# Editing a minibinder against a Solitalea response regulator

The target was a Solitalea response regulator with CheY-like receiver, AAA-type ATPase and DNA-binding domains, and this sequence may represent just one domain: MDKLRQKILIVDDEQDICRLLEFVLVKNGYEVRYVHTLSDGLTTLTSDSPTIIFLDINLPDGSGLDALPAIKSSHPQSTIISISALDAKEKALANGASYFIGKPFTINEINSIVNSIVH

The starting design was a minibinder of 72 residues: QLSRSRREVRFTAKDRREQYRLMRKLLRVVDKLREASKSSSPRSRRLAARFRRQIEELQEEMAELAERAAAA

Co-folded model of the target and the binder:
Amino acid sequence: MDKLRQKILIVDDEQDICRLLEFVLVKNGYEVRYVHTLSDGLTTLTSDSPTIIFLDINLPDGSGLDALPAIKSSHPQSTIISISALDAKEKALANGASYFIGKPFTINEINSIVNSIVH
Amino acid sequence: QLSRSRREVRFTAKDRREQYRLMRKLLRVVDKLREASKSSSPRSRRLAARFRRQIEELQEEMAELAERAAAA
């Protein structure tokens, strides 16, 4: 009650991407969890309601792009940030992402987007 | 510019490899910063400050590469 907790879920199969995002976001006071598969991401979302979801488009067990509409529908209060090494910004936004970040990214890009979401 | 020739190497793939190289280097410095930050000694504080500057320099390199890749 006395403390706002902003929860972030990262769904990305690349350990280094998850470690970089975690470093930046935890240092800024966010509660961060990461998983490496779409299945684990969807399972986490059945019991957790993160403020922000970082979602990789290419995952070892499925397409994060194809999963976007269902995630947006079941978690309309969550802001979805798509991450991809592919040039898929327009398609990610059309499928329900609020933001798109190309991989690799800079720390300043991450901070800028997240700060704009949480005031 | 990081890649000049589209006839020899796919520009986006080469830039992507270089960005990942810089990211991995940055993460190694992050690990060093975390280790130095376990102590508040004057030496550890000086080491941490140097590692923060290295992180900033690597961030600038990654940003410059990303701008060149976007302009191509």

The site combined a helical surface with neighboring loops. On the target's helix, the greasy side chains of I17, L20 and F23 lay among the charged D16, R19 and E22. The loops supplied the acidic E14 and the stretch from K103 to T106, which included the ring of P104 and led into I107 and N108. A structure prediction model produced all the structures and binding outcomes described here, and none was measured.

At the start, the binder's first helix made most of the contacts. Its Q19 and Y20 rested on the target's P104, and Y20 also lay against the target's E14 and formed a hydrogen bond with it. Farther along, binder residues M23, L27 and V30 covered the target's helix, while D31 and R34 sat near the target's R19. From the binder's second helix, Q59 reached the target's I107. Each mutant below carried one edit to the binder and was compared with the best design so far.

1. D31→W was predicted to be very harmful. The aspartate, on the binder's first helix, had formed a salt bridge with the target's R19, and with tryptophan in its place the model could not position the binder reliably. The edit both removed a complementary charge and added a large ring system, so either could have been responsible. The starting design remained the best so far.

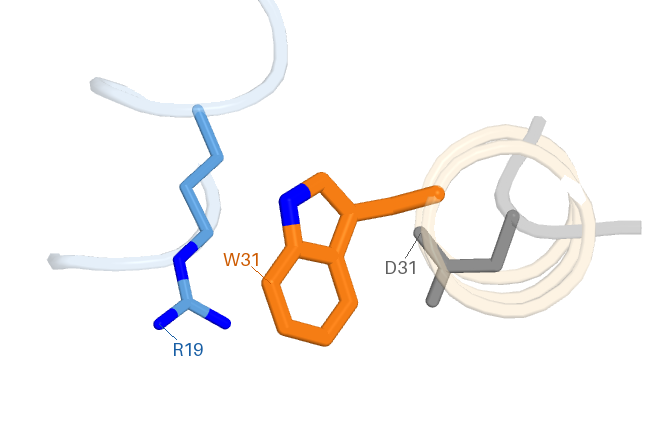
The D31→W edit is shown beside the target's R19, with the old side chain in gray, the new one in orange and target residues in blue. The close-ups each come from a single predicted structure, whose polar contacts are dashed; the text follows the consensus of the predictions, so the two can differ.

2. The calculation favored R16→K. In the binder's first helix, the arginine had only grazed the target's A85 and P104, whereas the lysine settled against P104. Both side chains are positive, which suggests that the gain came from shape. Lysine has a flexible hydrocarbon stem and a smaller charged tip, and it may have fitted the nonpolar proline ring more easily. K16 was carried forward.

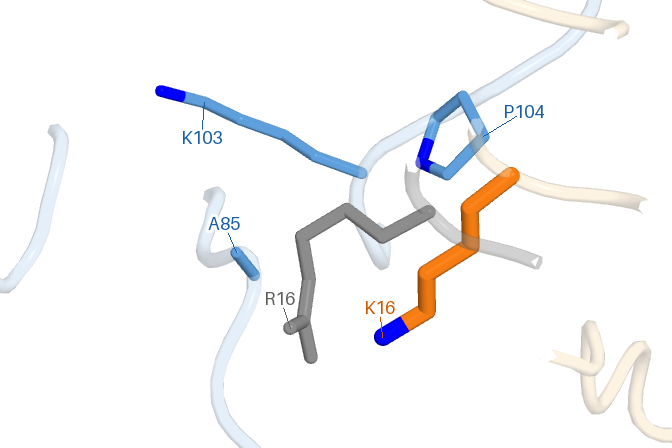
R16→K is shown with the target's A85, K103 and P104.

3. A63→L was strongly disfavored by the calculation. This alanine on the binder's second helix had made only glancing contact with the target's T106 and N108, and the leucine mutant had no dependable binding pose. A light contact need not mean there is space to fill. Leucine may have been too large, or too greasy, for a spot beside these polar residues. The alanine stayed.

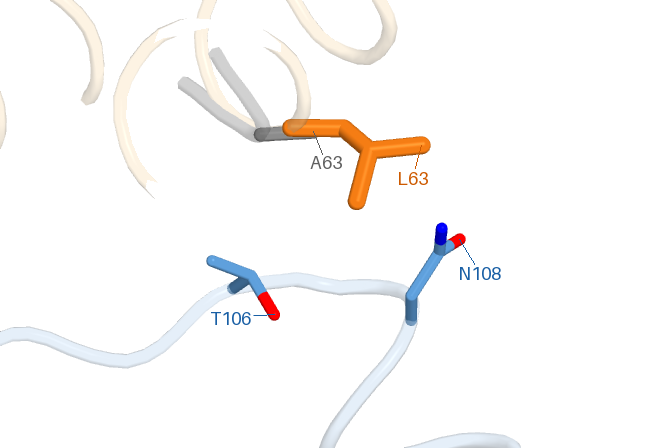
A63→L is shown with the target's T106 and N108.

4. For Y20→N, the prediction was a large loss. In the best design so far, this tyrosine on the binder's first helix lay against the target's P104, although the initial hydrogen bond to E14 was no longer seen. With asparagine, the model found no convincing arrangement of the complex. Aromatic rings pair well with proline, and a short polar amide probably could not offer a comparable surface. The edit was dropped.

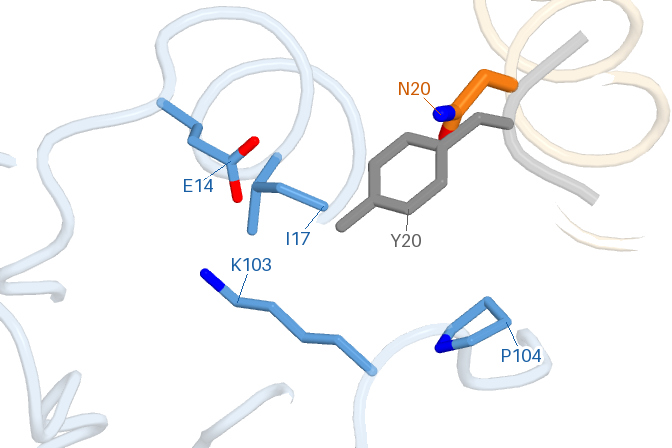
Y20→N is shown with the target's E14, I17, K103 and P104.

5. Y20→V was predicted to be severely harmful. It gave up the same tyrosine contact with the target's P104 and again left the binder's placement uncertain. Valine is nonpolar, so simply making this position greasy was not enough. Taken with the asparagine mutant, the result suggested a need for tyrosine's reach or its flat ring. Y20 was retained.

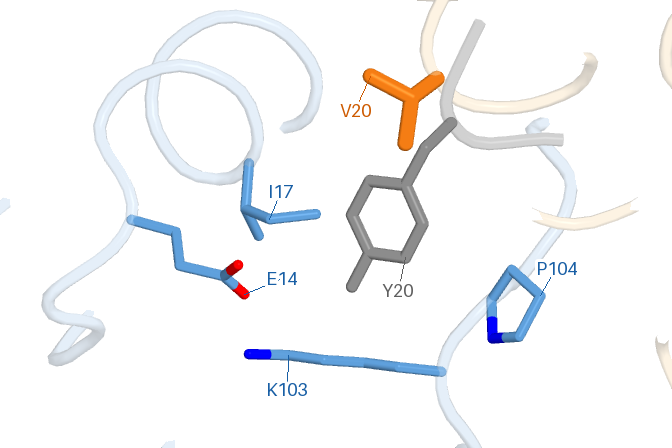
Y20→V is shown with the target's E14, I17, K103 and P104.

6. The calculation weighed heavily against A66→I. The alanine, roughly a turn beyond A63 on the binder's second helix, had just brushed the target's T106. Isoleucine yielded no trustworthy pose. Its branched side chain is bulkier and less suited to a helix than alanine's, so it may have crowded the target's loop or unsettled the binder itself. The edit was not kept.

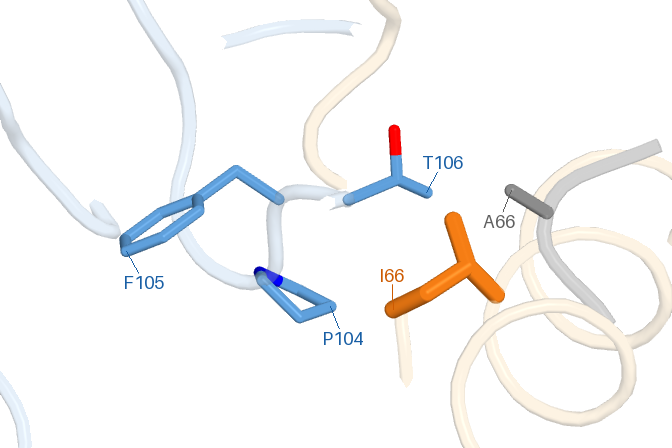
A66→I is shown with the target's P104, F105 and T106.

7. F11→Y was predicted to be helpful. This residue sat in the loop before the binder's first helix, and its ring lay against the target's P104 both before and after the edit. Tyrosine preserves the aromatic face while adding a hydroxyl, which could suit a partly exposed position. No new hydrogen bond to the target appeared, however, so the contacts did not explain the gain. Y11 joined K16 in the best design so far.

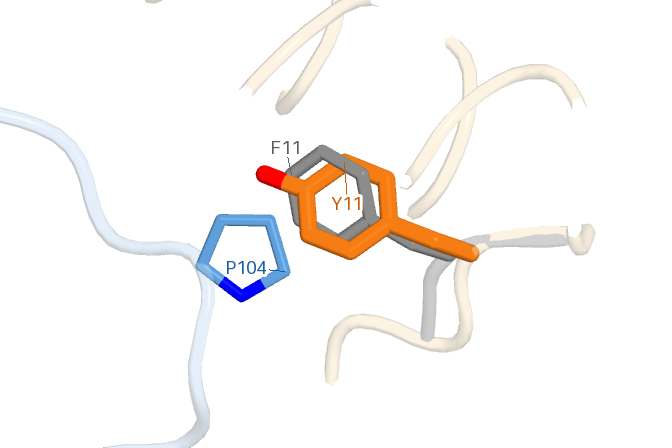
F11→Y is shown with the target's P104.

8. R34→L was sharply disfavored by the calculation. The arginine, on the binder's first helix, had been close to the target's R19, putting like charges near each other. Removing that apparent repulsion nevertheless left the model unable to settle on a binding pose. The contacts did not account for this, though arginine may have supported the binder's helix or suited an exposed edge better than leucine. R34 remained.

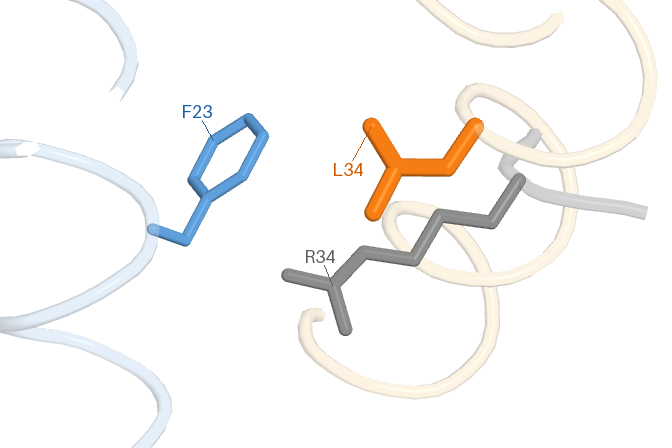
R34→L is shown with the target's F23.

9. A large predicted penalty came with R24→Y. From the binder's first helix, the arginine had leaned against the target's D16, and the tyrosine mutant could not be placed with confidence. A long, positive side chain is a natural neighbor for an aspartate. Tyrosine removed that charge and brought a rigid ring, either of which could have spoiled the fit. The arginine was kept.

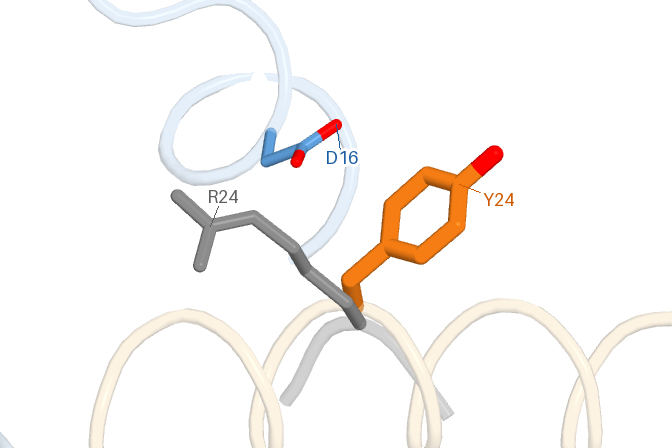
R24→Y is shown with the target's D16.

10. V9→L was predicted to be harmful, though less so than the preceding edit. Neither valine nor leucine made a consistent contact with the target from this position in the binder's opening loop, so the interface offered no direct explanation. One possibility is that the change in branching altered the loop, which also carried Y11. The valine stayed.

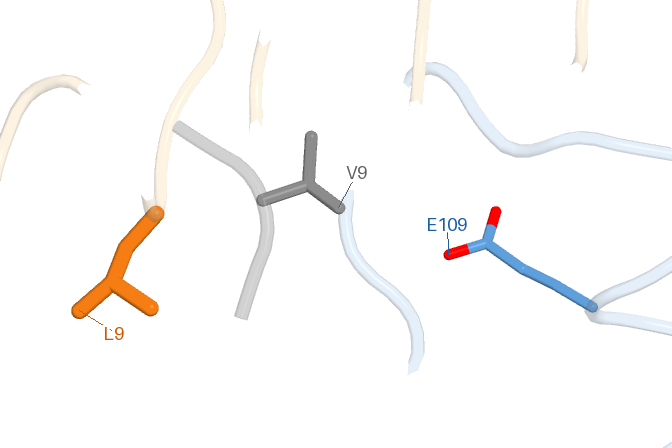
V9→L is shown with the target's E109.

11. Q19→N was favored by the calculation. Shortening this side chain on the binder's first helix by one methylene preserved its amide and its contact with the target's P104. The visible change was next door, where the binder's Y20 left P104 and regained a hydrogen bond to the target's E14. The shorter residue may have allowed a small adjustment that brought tyrosine's hydroxyl to the carboxylate. N19 was carried forward with Y11 and K16.

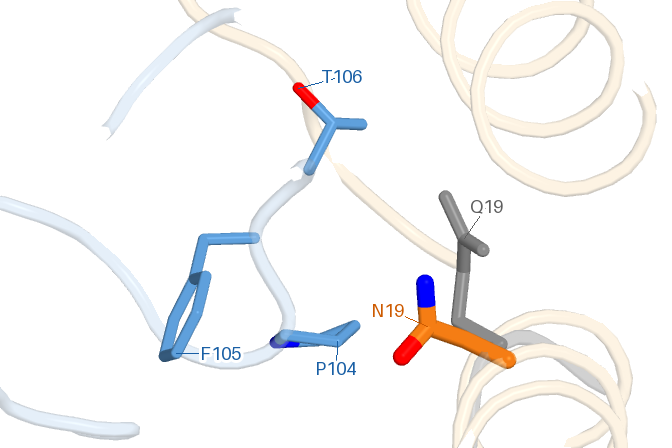
Q19→N is shown with the target's P104, F105 and T106.

12. R34→L, now made in the design containing N19, was predicted to be very harmful. As before, the binder's arginine had sat near the target's positive R19, and the leucine mutant lacked a reliable pose. Getting the same result in both backgrounds reinforced the point that nearby like charges do not, by themselves, show that a residue is worth replacing. The edit was again discarded.

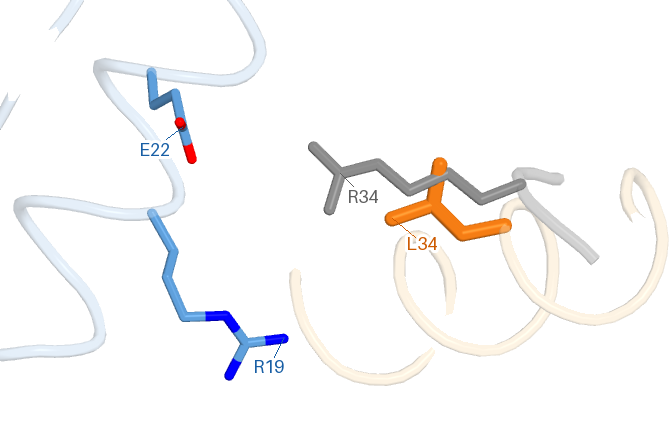
R34→L is shown with the target's R19 and E22.

13. The calculation strongly disfavored M23→R. In the middle of the binder's first helix, methionine had nestled against the target's D16, I17 and L20. Arginine kept only the L20 contact, and the hydrogen bond between the binder's Y20 and the target's E14 also disappeared. Although an aspartate was nearby, the isoleucine and leucine probably made this a poor place to bury a charge. M23 was retained.

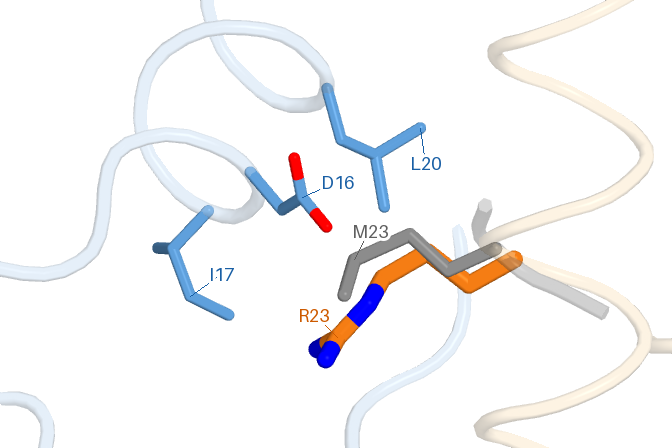
M23→R is shown with the target's D16, I17 and L20.

14. Y20→R was predicted to be harmful. The binder's tyrosine had by now been resting against the target's E14 and donating a hydrogen bond to it. Arginine might in principle pair with that glutamate, but it made no lasting contact with the target, and the binder shifted position. With asparagine and valine also disfavored, the likeliest reading was that the aromatic ring mattered and that length or charge could not replace it. Y20 stayed.

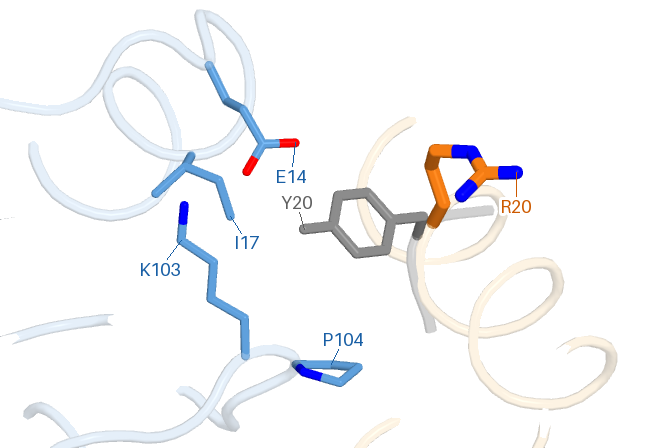
Y20→R is shown with the target's E14, I17, K103 and P104.

15. Q1→Y was predicted to be harmless, with no clear benefit either. At the very beginning of the binder's chain, neither glutamine nor tyrosine held a steady contact with the target. An added aromatic ring presumably had little to offer without a surface to lie on. The best design so far was unchanged.

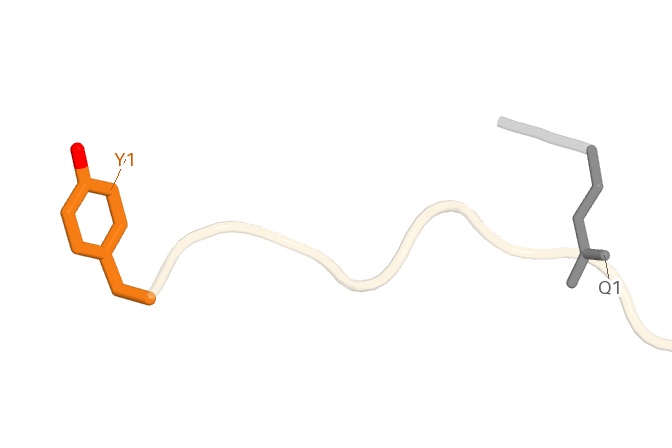
Q1→Y is shown with the old binder laid onto the new pose and no target residue close enough to draw.

16. The calculation was essentially indifferent to S3→Q. This position in the binder's opening loop had no persistent target contact with either side chain. Exchanging one uncharged polar residue for a longer one probably mattered little in such a setting, and the serine was left in place.

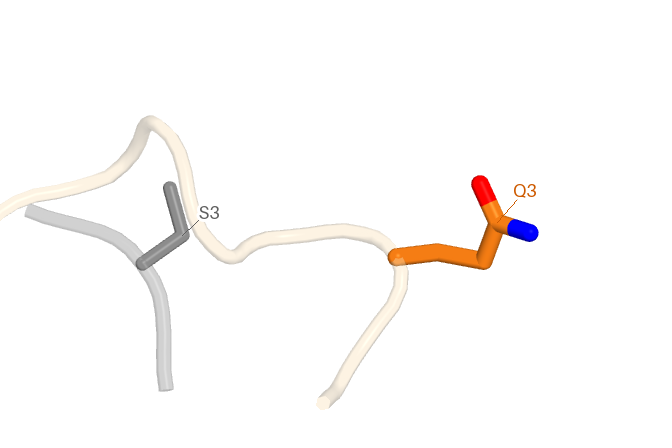
S3→Q is shown with the old binder laid onto the new pose and no target residue close enough to draw.

The best design overall was mutant 11, which carried F11→Y + R16→K + Q19→N: QLSRSRREVRYTAKDKRENYRLMRKLLRVVDKLREASKSSSPRSRRLAARFRRQIEELQEEMAELAERAAAA

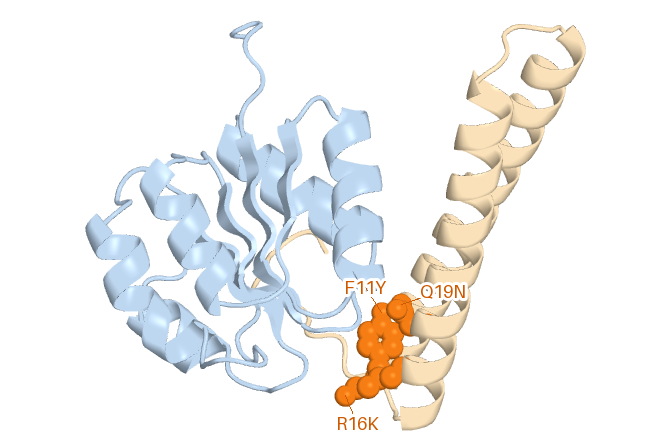
The whole final complex is shown with the target in pale blue, the binder in pale orange and the side chains that differ from the start as orange spheres.

The calculation favored this design over the start by a wide margin and placed its interface with confidence. The retained edits were all conservative, and all touched the target's P104. In the final model, the binder's R4 also formed hydrogen bonds with the target's K89 and the backbone of S98, and lay against Y99. The binder's E8 sat near the like-charged D87 of the target. Neither binder position was edited, so their contributions remained unknown.

For this target, the predictions favored a binder that surrounded P104 with an aromatic ring at position 11, lysine at 16 and a short amide at 19. They favored tyrosine at binder position 20, able to reach the target's P104 or E14, and nonpolar methionine at 23 against the target's I17 and L20. The binder's L27, V30 and I55 extended that nonpolar cover across the target's L20 and F23, and its Q59 met the target's I107, although these positions went untested. Complementary charges flanked the patch, with the binder's R24 forming a salt bridge to the target's D16 and its D31 to the target's R19. The predictions argued against replacing those charges with aromatics, putting arginine at binder position 23, adding bulk at the alanines facing the target's T106, or exchanging the binder's V9 or R34 for leucine.